User: How does a binder grip a site built largely from exposed loops, with arginines on one stretch and small residues on another? The target is the bacterial protein CsaA.

Target sequence: MNKAEIVYDDFAKVEMRLGKIVEVKDFTRARNPSYKVCVDFGDLGQRWSSAQIKNYSEEELLGRPVVCVVNMPPRNIAGFKSEVLVMGVPNEAGETILLQPSHDAVLGSEVF

Starting minibinder: GLSEEEVRELIQIIAEYYVGQYRRGELTFKQLDEKLFDAWDFLLGNAEDPEAFDGENVDTILRRFGLA

Folding the sequences together gives this model.
Amino acid sequence: MNKAEIVYDDFAKVEMRLGKIVEVKDFTRARNPSYKVCVDFGDLGQRWSSAQIKNYSEEELLGRPVVCVVNMPPRNIAGFKSEVLVMGVPNEAGETILLQPSHDAVLGSEVF
Amino acid sequence: GLSEEEVRELIQIIAEYYVGQYRRGELTFKQLDEKLFDAWDFLLGNAEDPEAFDGENVDTILRRFGLA
Repeated sequence: MNKAEIVYDDFAKVEMRLGKIVEVKDFTRARNPSYKVCVDFGDLGQRWSSAQIKNYSEEELLGRPVVCVVNMPPRNIAGFKSEVLVMGVPNEAGETILLQPSHDAVLGSEVF
Repeated sequence: GLSEEEVRELIQIIAEYYVGQYRRGELTFKQLDEKLFDAWDFLLGNAEDPEAFDGENVDTILRRFGLA
């Protein structure tokens, strides 16, 4: 099932940026097993997010590049302010596999 | 915002209500779980100190009723 066709200006309204996970904490109040992660966008500062990514260890997450949507209103999730959307796709088991560049890329740069 | 005591009192009252509906066959377990999370999410969104509830979630609420 496909979403309706859009124009470039619709795509351009969504701000996605490369960040790096610099802190990982358990999010025990969440509905499903989750982490709270702090994402560093370089000069643009740091933002927090929650994500169901317990399929990763904390060691695997620390320092990991991630792609985030950064221009949505924060969501309050069980009293936690989740500020950005960390992007992923499912594997065959339905677990979130995080999106990242295949090669080194500039921290904080916008996805185009 | 709601004090820790208020959140605990309200979630207990709400959980008793929905667990009662579940036990009478008026809700499926999935519906019970969803309603409890919606209440939990709402109460913690209005809590003065939501971090006081670290380590707790809908599963810990359900365990208090022998349902998880």

Model: It has to compete with water for charged groups and bare backbone. In this 68-residue binder, the second helix sets D33 and F37 against target R31, while W40 and D41 hydrogen-bond to the backbone of target R29 and A78, respectively. The binder loop that follows reaches target T28, R29 and G79. All structures and binding effects here are computed predictions, not laboratory measurements.

User: Evaluate the effect of the binder mutation E34K on affinity for the target.

Model: Predicted affinity decreases. Binder E34, on the second helix, only grazes target R31, and with lysine there the complex has no reliable pose. Repulsion between lysine and arginine is a plausible cause, though there are no new contacts to inspect. The starting design remains the template, the best so far and the basis for further mutations.

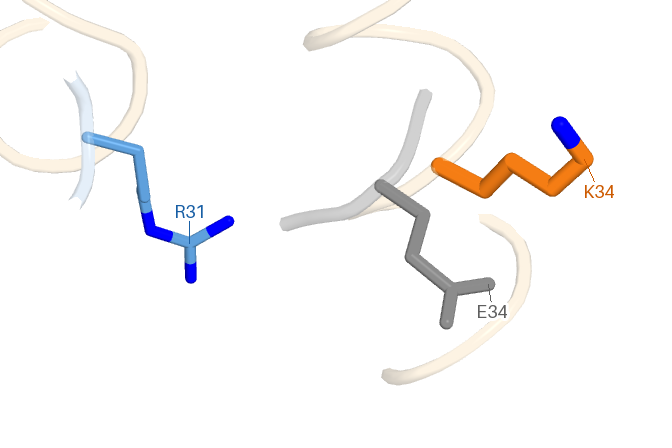
E34K beside target R31, with the old side chain in gray, the new one in orange and the target in blue. Here and below, any dashes link polar atoms that lie close in one sampled model; the description keeps to bonds found in a majority of the models.

User: Does F37W leave binding intact?

Model: Yes, and it is predicted to improve it. On the second helix, binder F37 rests against target R31, whereas tryptophan covers both A30 and R31. The broader ring probably fits this stretch of loop more fully, and aromatic faces suit arginine. Nearby, the salt bridge to target R31 passes from binder D33 to D38. F37W joins the template.

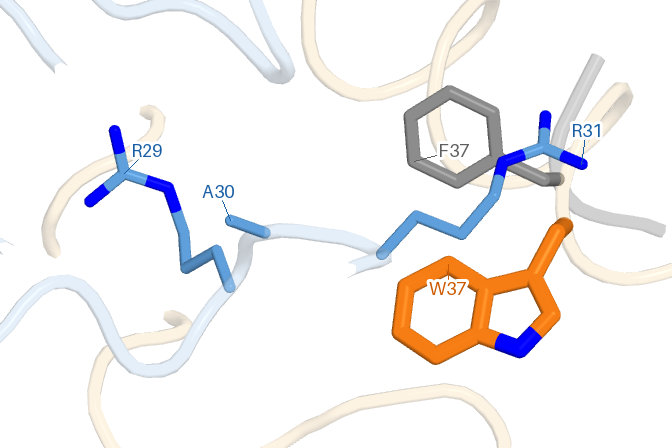
F37W with target R29, A30 and R31.

User: What is the expected binding outcome of E34D?

Model: Probably improved binding. The glutamate's marginal contact with target R31 becomes a salt bridge, and binder D33 regains its own bridge to that arginine as D38 lets go. Aspartate carries the same charge on a shorter, less flexible side chain, which seems to position it better. E34D is carried forward.

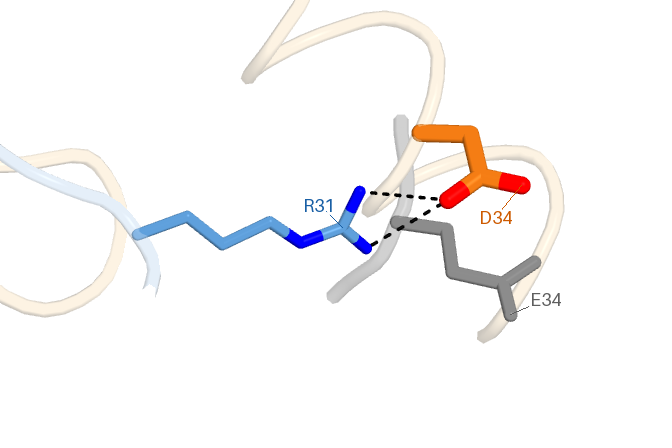
E34D beside target R31.

User: Evaluate the effect of E56D on affinity.

Model: There is no discernible effect on predicted affinity. Either acid at this binder loop position only brushes target T28 and R29, so shortening it presumably has little to gain or lose. The template keeps E56.

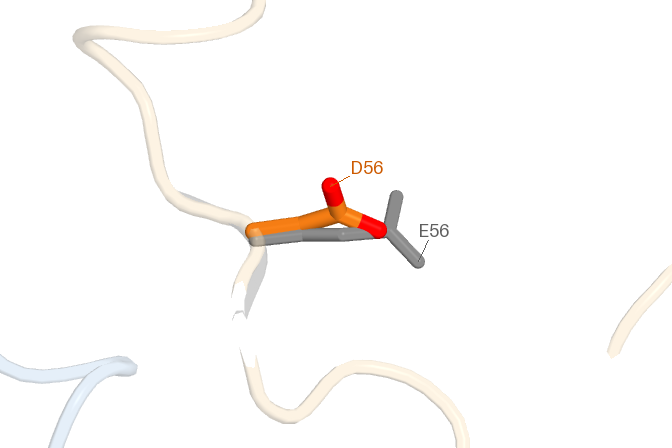
E56D, with no target residue near enough to be drawn.

User: Does P50A+D54N leave binding intact?

Model: No, it is predicted to impair binding. In the binder loop, alanine still lies against target G79 as proline does, while asparagine replaces the salt bridge from D54 to target R29 with a hydrogen bond. Binder E51 picks up bridges to target R29 and K36, without making up the difference. Losing the charge or the proline's rigidity could be responsible, but the pair does not separate them. Neither is kept.

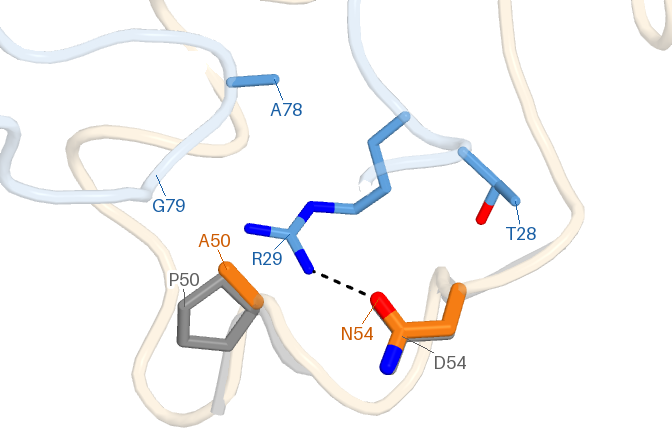
P50A+D54N with target T28, R29, A78 and G79.

User: What is the expected binding outcome of F53W?

Model: Probably diminished binding. Both rings at this binder loop position make only glancing contact with target R29, so the added bulk buys no packing there. Binder E51 gains salt bridges to target R29 and K36, and binder D54 also reaches K36, so the contacts do not explain the decline. F53 stays.

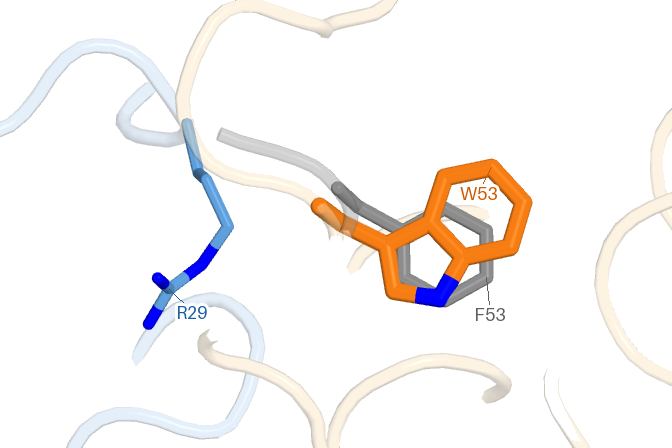
F53W beside target R29.

User: Evaluate the effect of D33S+G45N+G55S+A68L on affinity.

Model: Predicted affinity increases. On the second helix, binder G45 hardly reaches the target, but asparagine leans on target N76 and hydrogen-bonds to the backbone of A78 and G79. Meanwhile, binder S33 gives up the salt bridge to target R31, S55 loses the backbone hydrogen bond to target T28, and terminal position 68 has no lasting contact either way. Binder D38 and D41 now pair with R31, and D34 no longer does.

The asparagine looks like the source of the gain, but this design cannot assign credit. All four mutations enter the template.

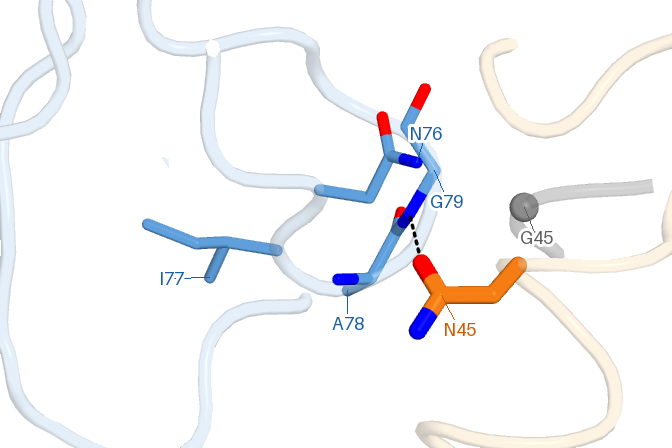
G45N with target N76, I77, A78 and G79.

User: Does N45D leave binding intact?

Model: No, modelled binding is impaired. Aspartate retains hydrogen bonds to the backbone of target A78 and G79 but no longer rests against N76. An amide can both donate and accept hydrogen bonds, whereas a carboxylate only accepts them and is harder to pull out of water, which may explain the preference. The template keeps N45.

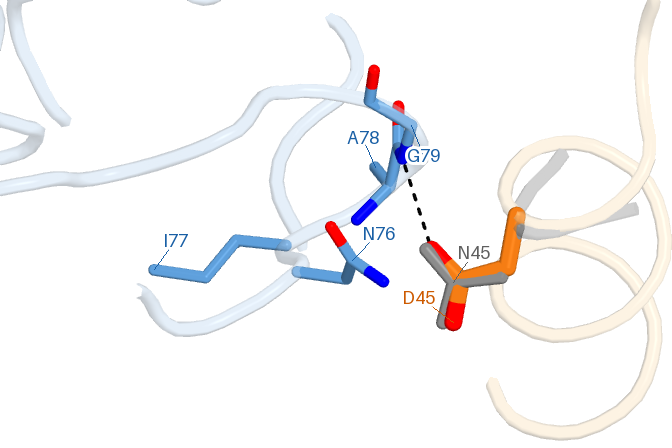
N45D with target N76, I77, A78 and G79.

User: What is the expected binding outcome of S33D+S55G?

Model: Probably much improved binding. Binder D33 recovers its salt bridge to target R31, and G55 its backbone hydrogen bond to target T28. Binder D34 also returns to R31 as D38 and D41 release it, and W37 extends its packing to target I77 and A78.

The tryptophan now spans both stretches of the site, suggesting that the helix is better seated overall. The share owed to each mutation is unknown, and both go into the template.

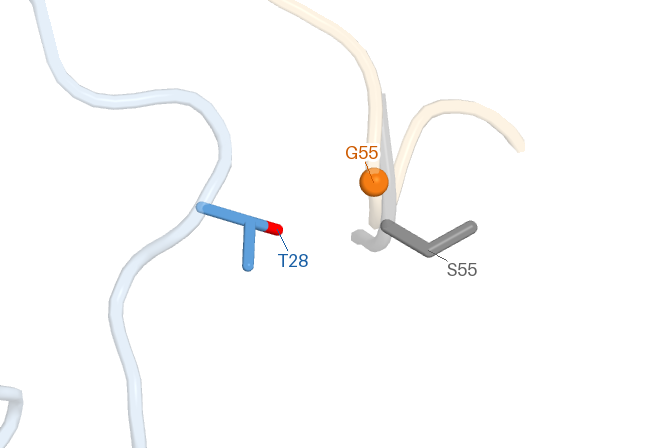
S55G beside target T28.

User: Evaluate the effect of D41F on affinity.

Model: Predicted affinity decreases sharply. In the template, D41 on the second helix hydrogen-bonds to the backbone of target A78, whereas phenylalanine can only press against that residue. Binder W37 also loses target I77 and A78, and N45 loses its hydrogen bond to the backbone of target N76. The bulky ring probably crowds its neighbours as well as removing a polar anchor. D41 stays.

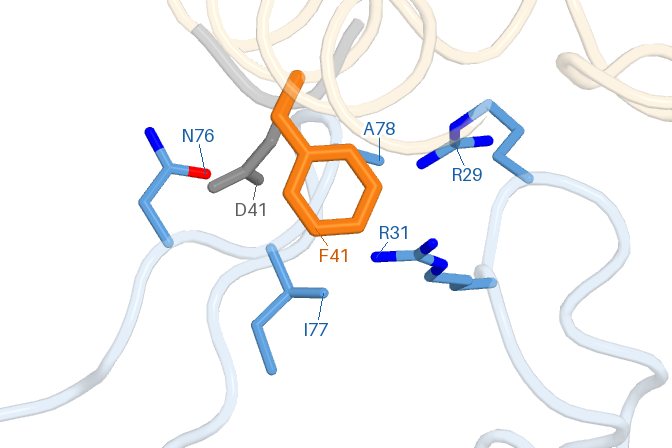
D41F with target R29, R31, N76, I77 and A78.

User: Does G55L leave binding intact?

Model: No, it is predicted to impair binding severely. The binder loop's backbone hydrogen bond to target T28 disappears, and leucine finds no lasting contact in exchange. Binder W37 comes away from target I77 and A78, and L44 from target R29. Glycine permits backbone shapes and close approaches that other residues resist, and this loop may depend on that. The template is unchanged.

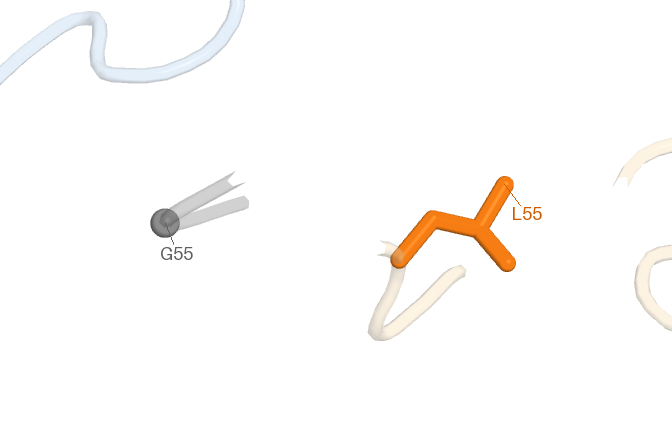
G55L, with the old binder overlaid on the new pose and no target residue near enough to be drawn.

User: What is the expected binding outcome of R24K+F42Y+N45D+G55D?

Model: Probably greatly diminished binding. Binder positions 24, on the first helix, and 42, on the second, have no persistent target contact before or after. D45 keeps the backbone bonds to target A78 and G79 but loses N76, and D55 forfeits the bond to target T28. Binder D33 and D34 also yield target R31 to D38 and D41. The earlier single mutations make positions 45 and 55 the likelier causes, without clearing the others. None is kept.

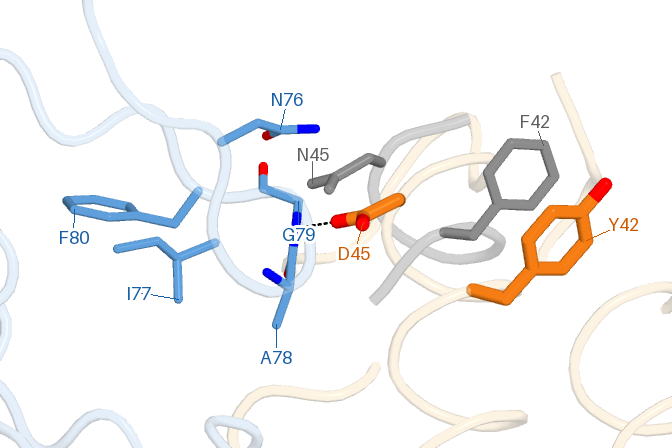
N45D+F42Y with target N76, I77, A78, G79 and F80.

User: Evaluate the effect of E6T+G55S on affinity.

Model: Computed affinity decreases greatly. Binder position 6, on the first helix, does not engage the target with either residue. Serine at 55 again loses the hydrogen bond to target T28, while binder D33 releases target R31 and W37 leaves target I77 and A78. Although E6T could contribute, even a small side chain at 55 seems costly, so the earlier design containing G55S probably improves in spite of it. The template keeps E6 and G55.

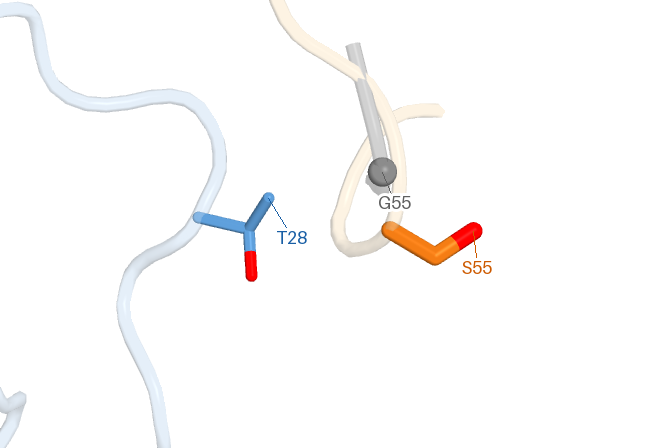
G55S beside target T28.

User: Does D34A leave binding intact?

Model: No, predicted binding is badly impaired. Alanine cannot form the aspartate's salt bridge to target R31 and makes no other stable contact. Binder N57 gains a hydrogen bond to the backbone of target T28, which does not compensate. With so little else changing, this charge pair appears to be a major support of the interface. D34 stays.

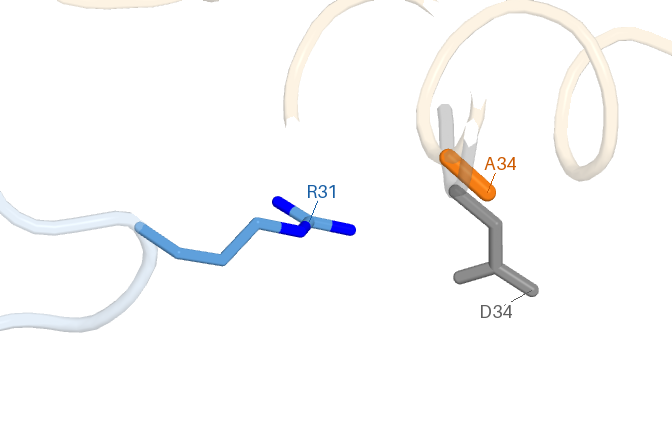
D34A beside target R31.

User: What is the expected binding outcome of D34L+P50G+F53L+D54T?

Model: Probably much weaker binding. In the template, binder D34 and D54 pair with target R31 and R29, respectively, P50 sits against target G79, and F53 skims R29. The variant cannot be placed on the target with confidence, so its contacts are unknown. Removing acidic partners from both arginines while loosening the loop with glycine is a reasonable explanation, but no single mutation can be blamed. The template stands.

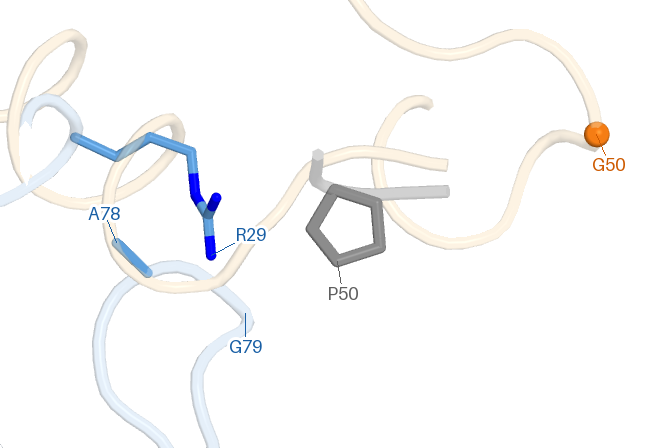
P50G with target R29, A78 and G79, the variant overlaid on the earlier design's pose.

User: Evaluate the effect of N57M on affinity.

Model: Predicted affinity drops steeply. In the template, loop residue N57 lies against target R29, while the methionine variant has no dependable pose. Methionine could in principle also lie along an arginine, so that contact alone does not explain the loss. Perhaps the short polar amide helps shape the binder loop. N57 is retained.

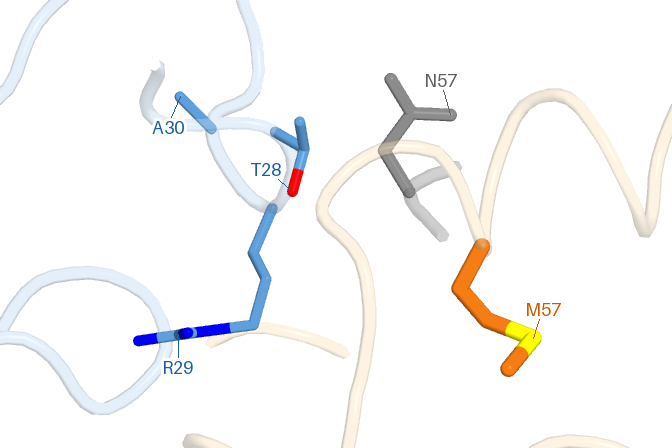
N57M with target T28, R29 and A30, the variant overlaid on the earlier design's pose.

User: Does R8E+D33E leave binding intact?

Model: No, it is expected to impair binding heavily. Glutamate at binder position 33 keeps the charge yet loses the salt bridge to target R31. Binder D34 loses its bridge too, and W37 parts from target I77 and A78. The longer acid may fit poorly, as it seems to at position 34. However, R8E reverses a charge on the binder's first helix and could matter indirectly, even though neither residue there holds a target contact. Neither mutation is adopted.

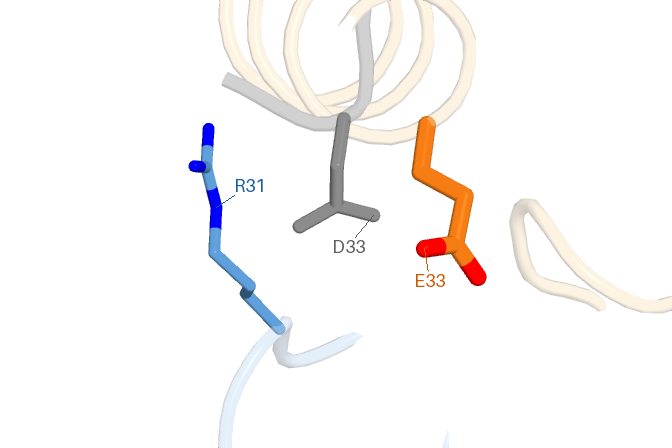
D33E beside target R31.

User: Which design is best overall?

Model: It is the template reached with S33D+S55G, which differs from the start by E34D+F37W+G45N+A68L. Its predicted binding is far better than the starting design's, and its interface is modelled with confidence.

Final sequence: GLSEEEVRELIQIIAEYYVGQYRRGELTFKQLDDKLWDAWDFLLNNAEDPEAFDGENVDTILRRFGLL

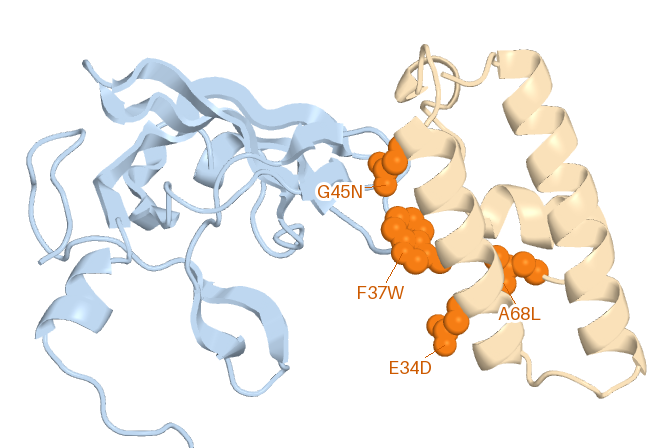
The whole final complex, with the target in pale blue, the binder in pale orange and the side chains of E34D+F37W+G45N+A68L as orange spheres.

User: What does this target want from a binder?

Model: The predictions favor short acids placed precisely at the arginines: binder D33 and D34 for target R31 and, less certainly, D54 for target R29. The evidence is most direct for D34.

They also favor a broad aromatic ring at binder position 37, where tryptophan spans target A30, R31, I77 and A78. Exposed backbone suits compact polar partners, with binder D41 bonding to target A78, and the neutral amide of N45 to target N76, A78 and G79. In the binder loop, they favor glycine at 55 to reach target T28 and asparagine at 57 beside target R29. Binder L44 and P50 add packing, though neither is varied alone, and L68 has no demonstrated role.

The predictions argue against a positive or uncharged residue at binder position 34, a bulky ring at 41, an acid at 45, a larger ring at 53, methionine at 57 and any of the side chains tried at 55. At this site, the placement of a charge or a ring appears to matter more than simply adding charge or bulk.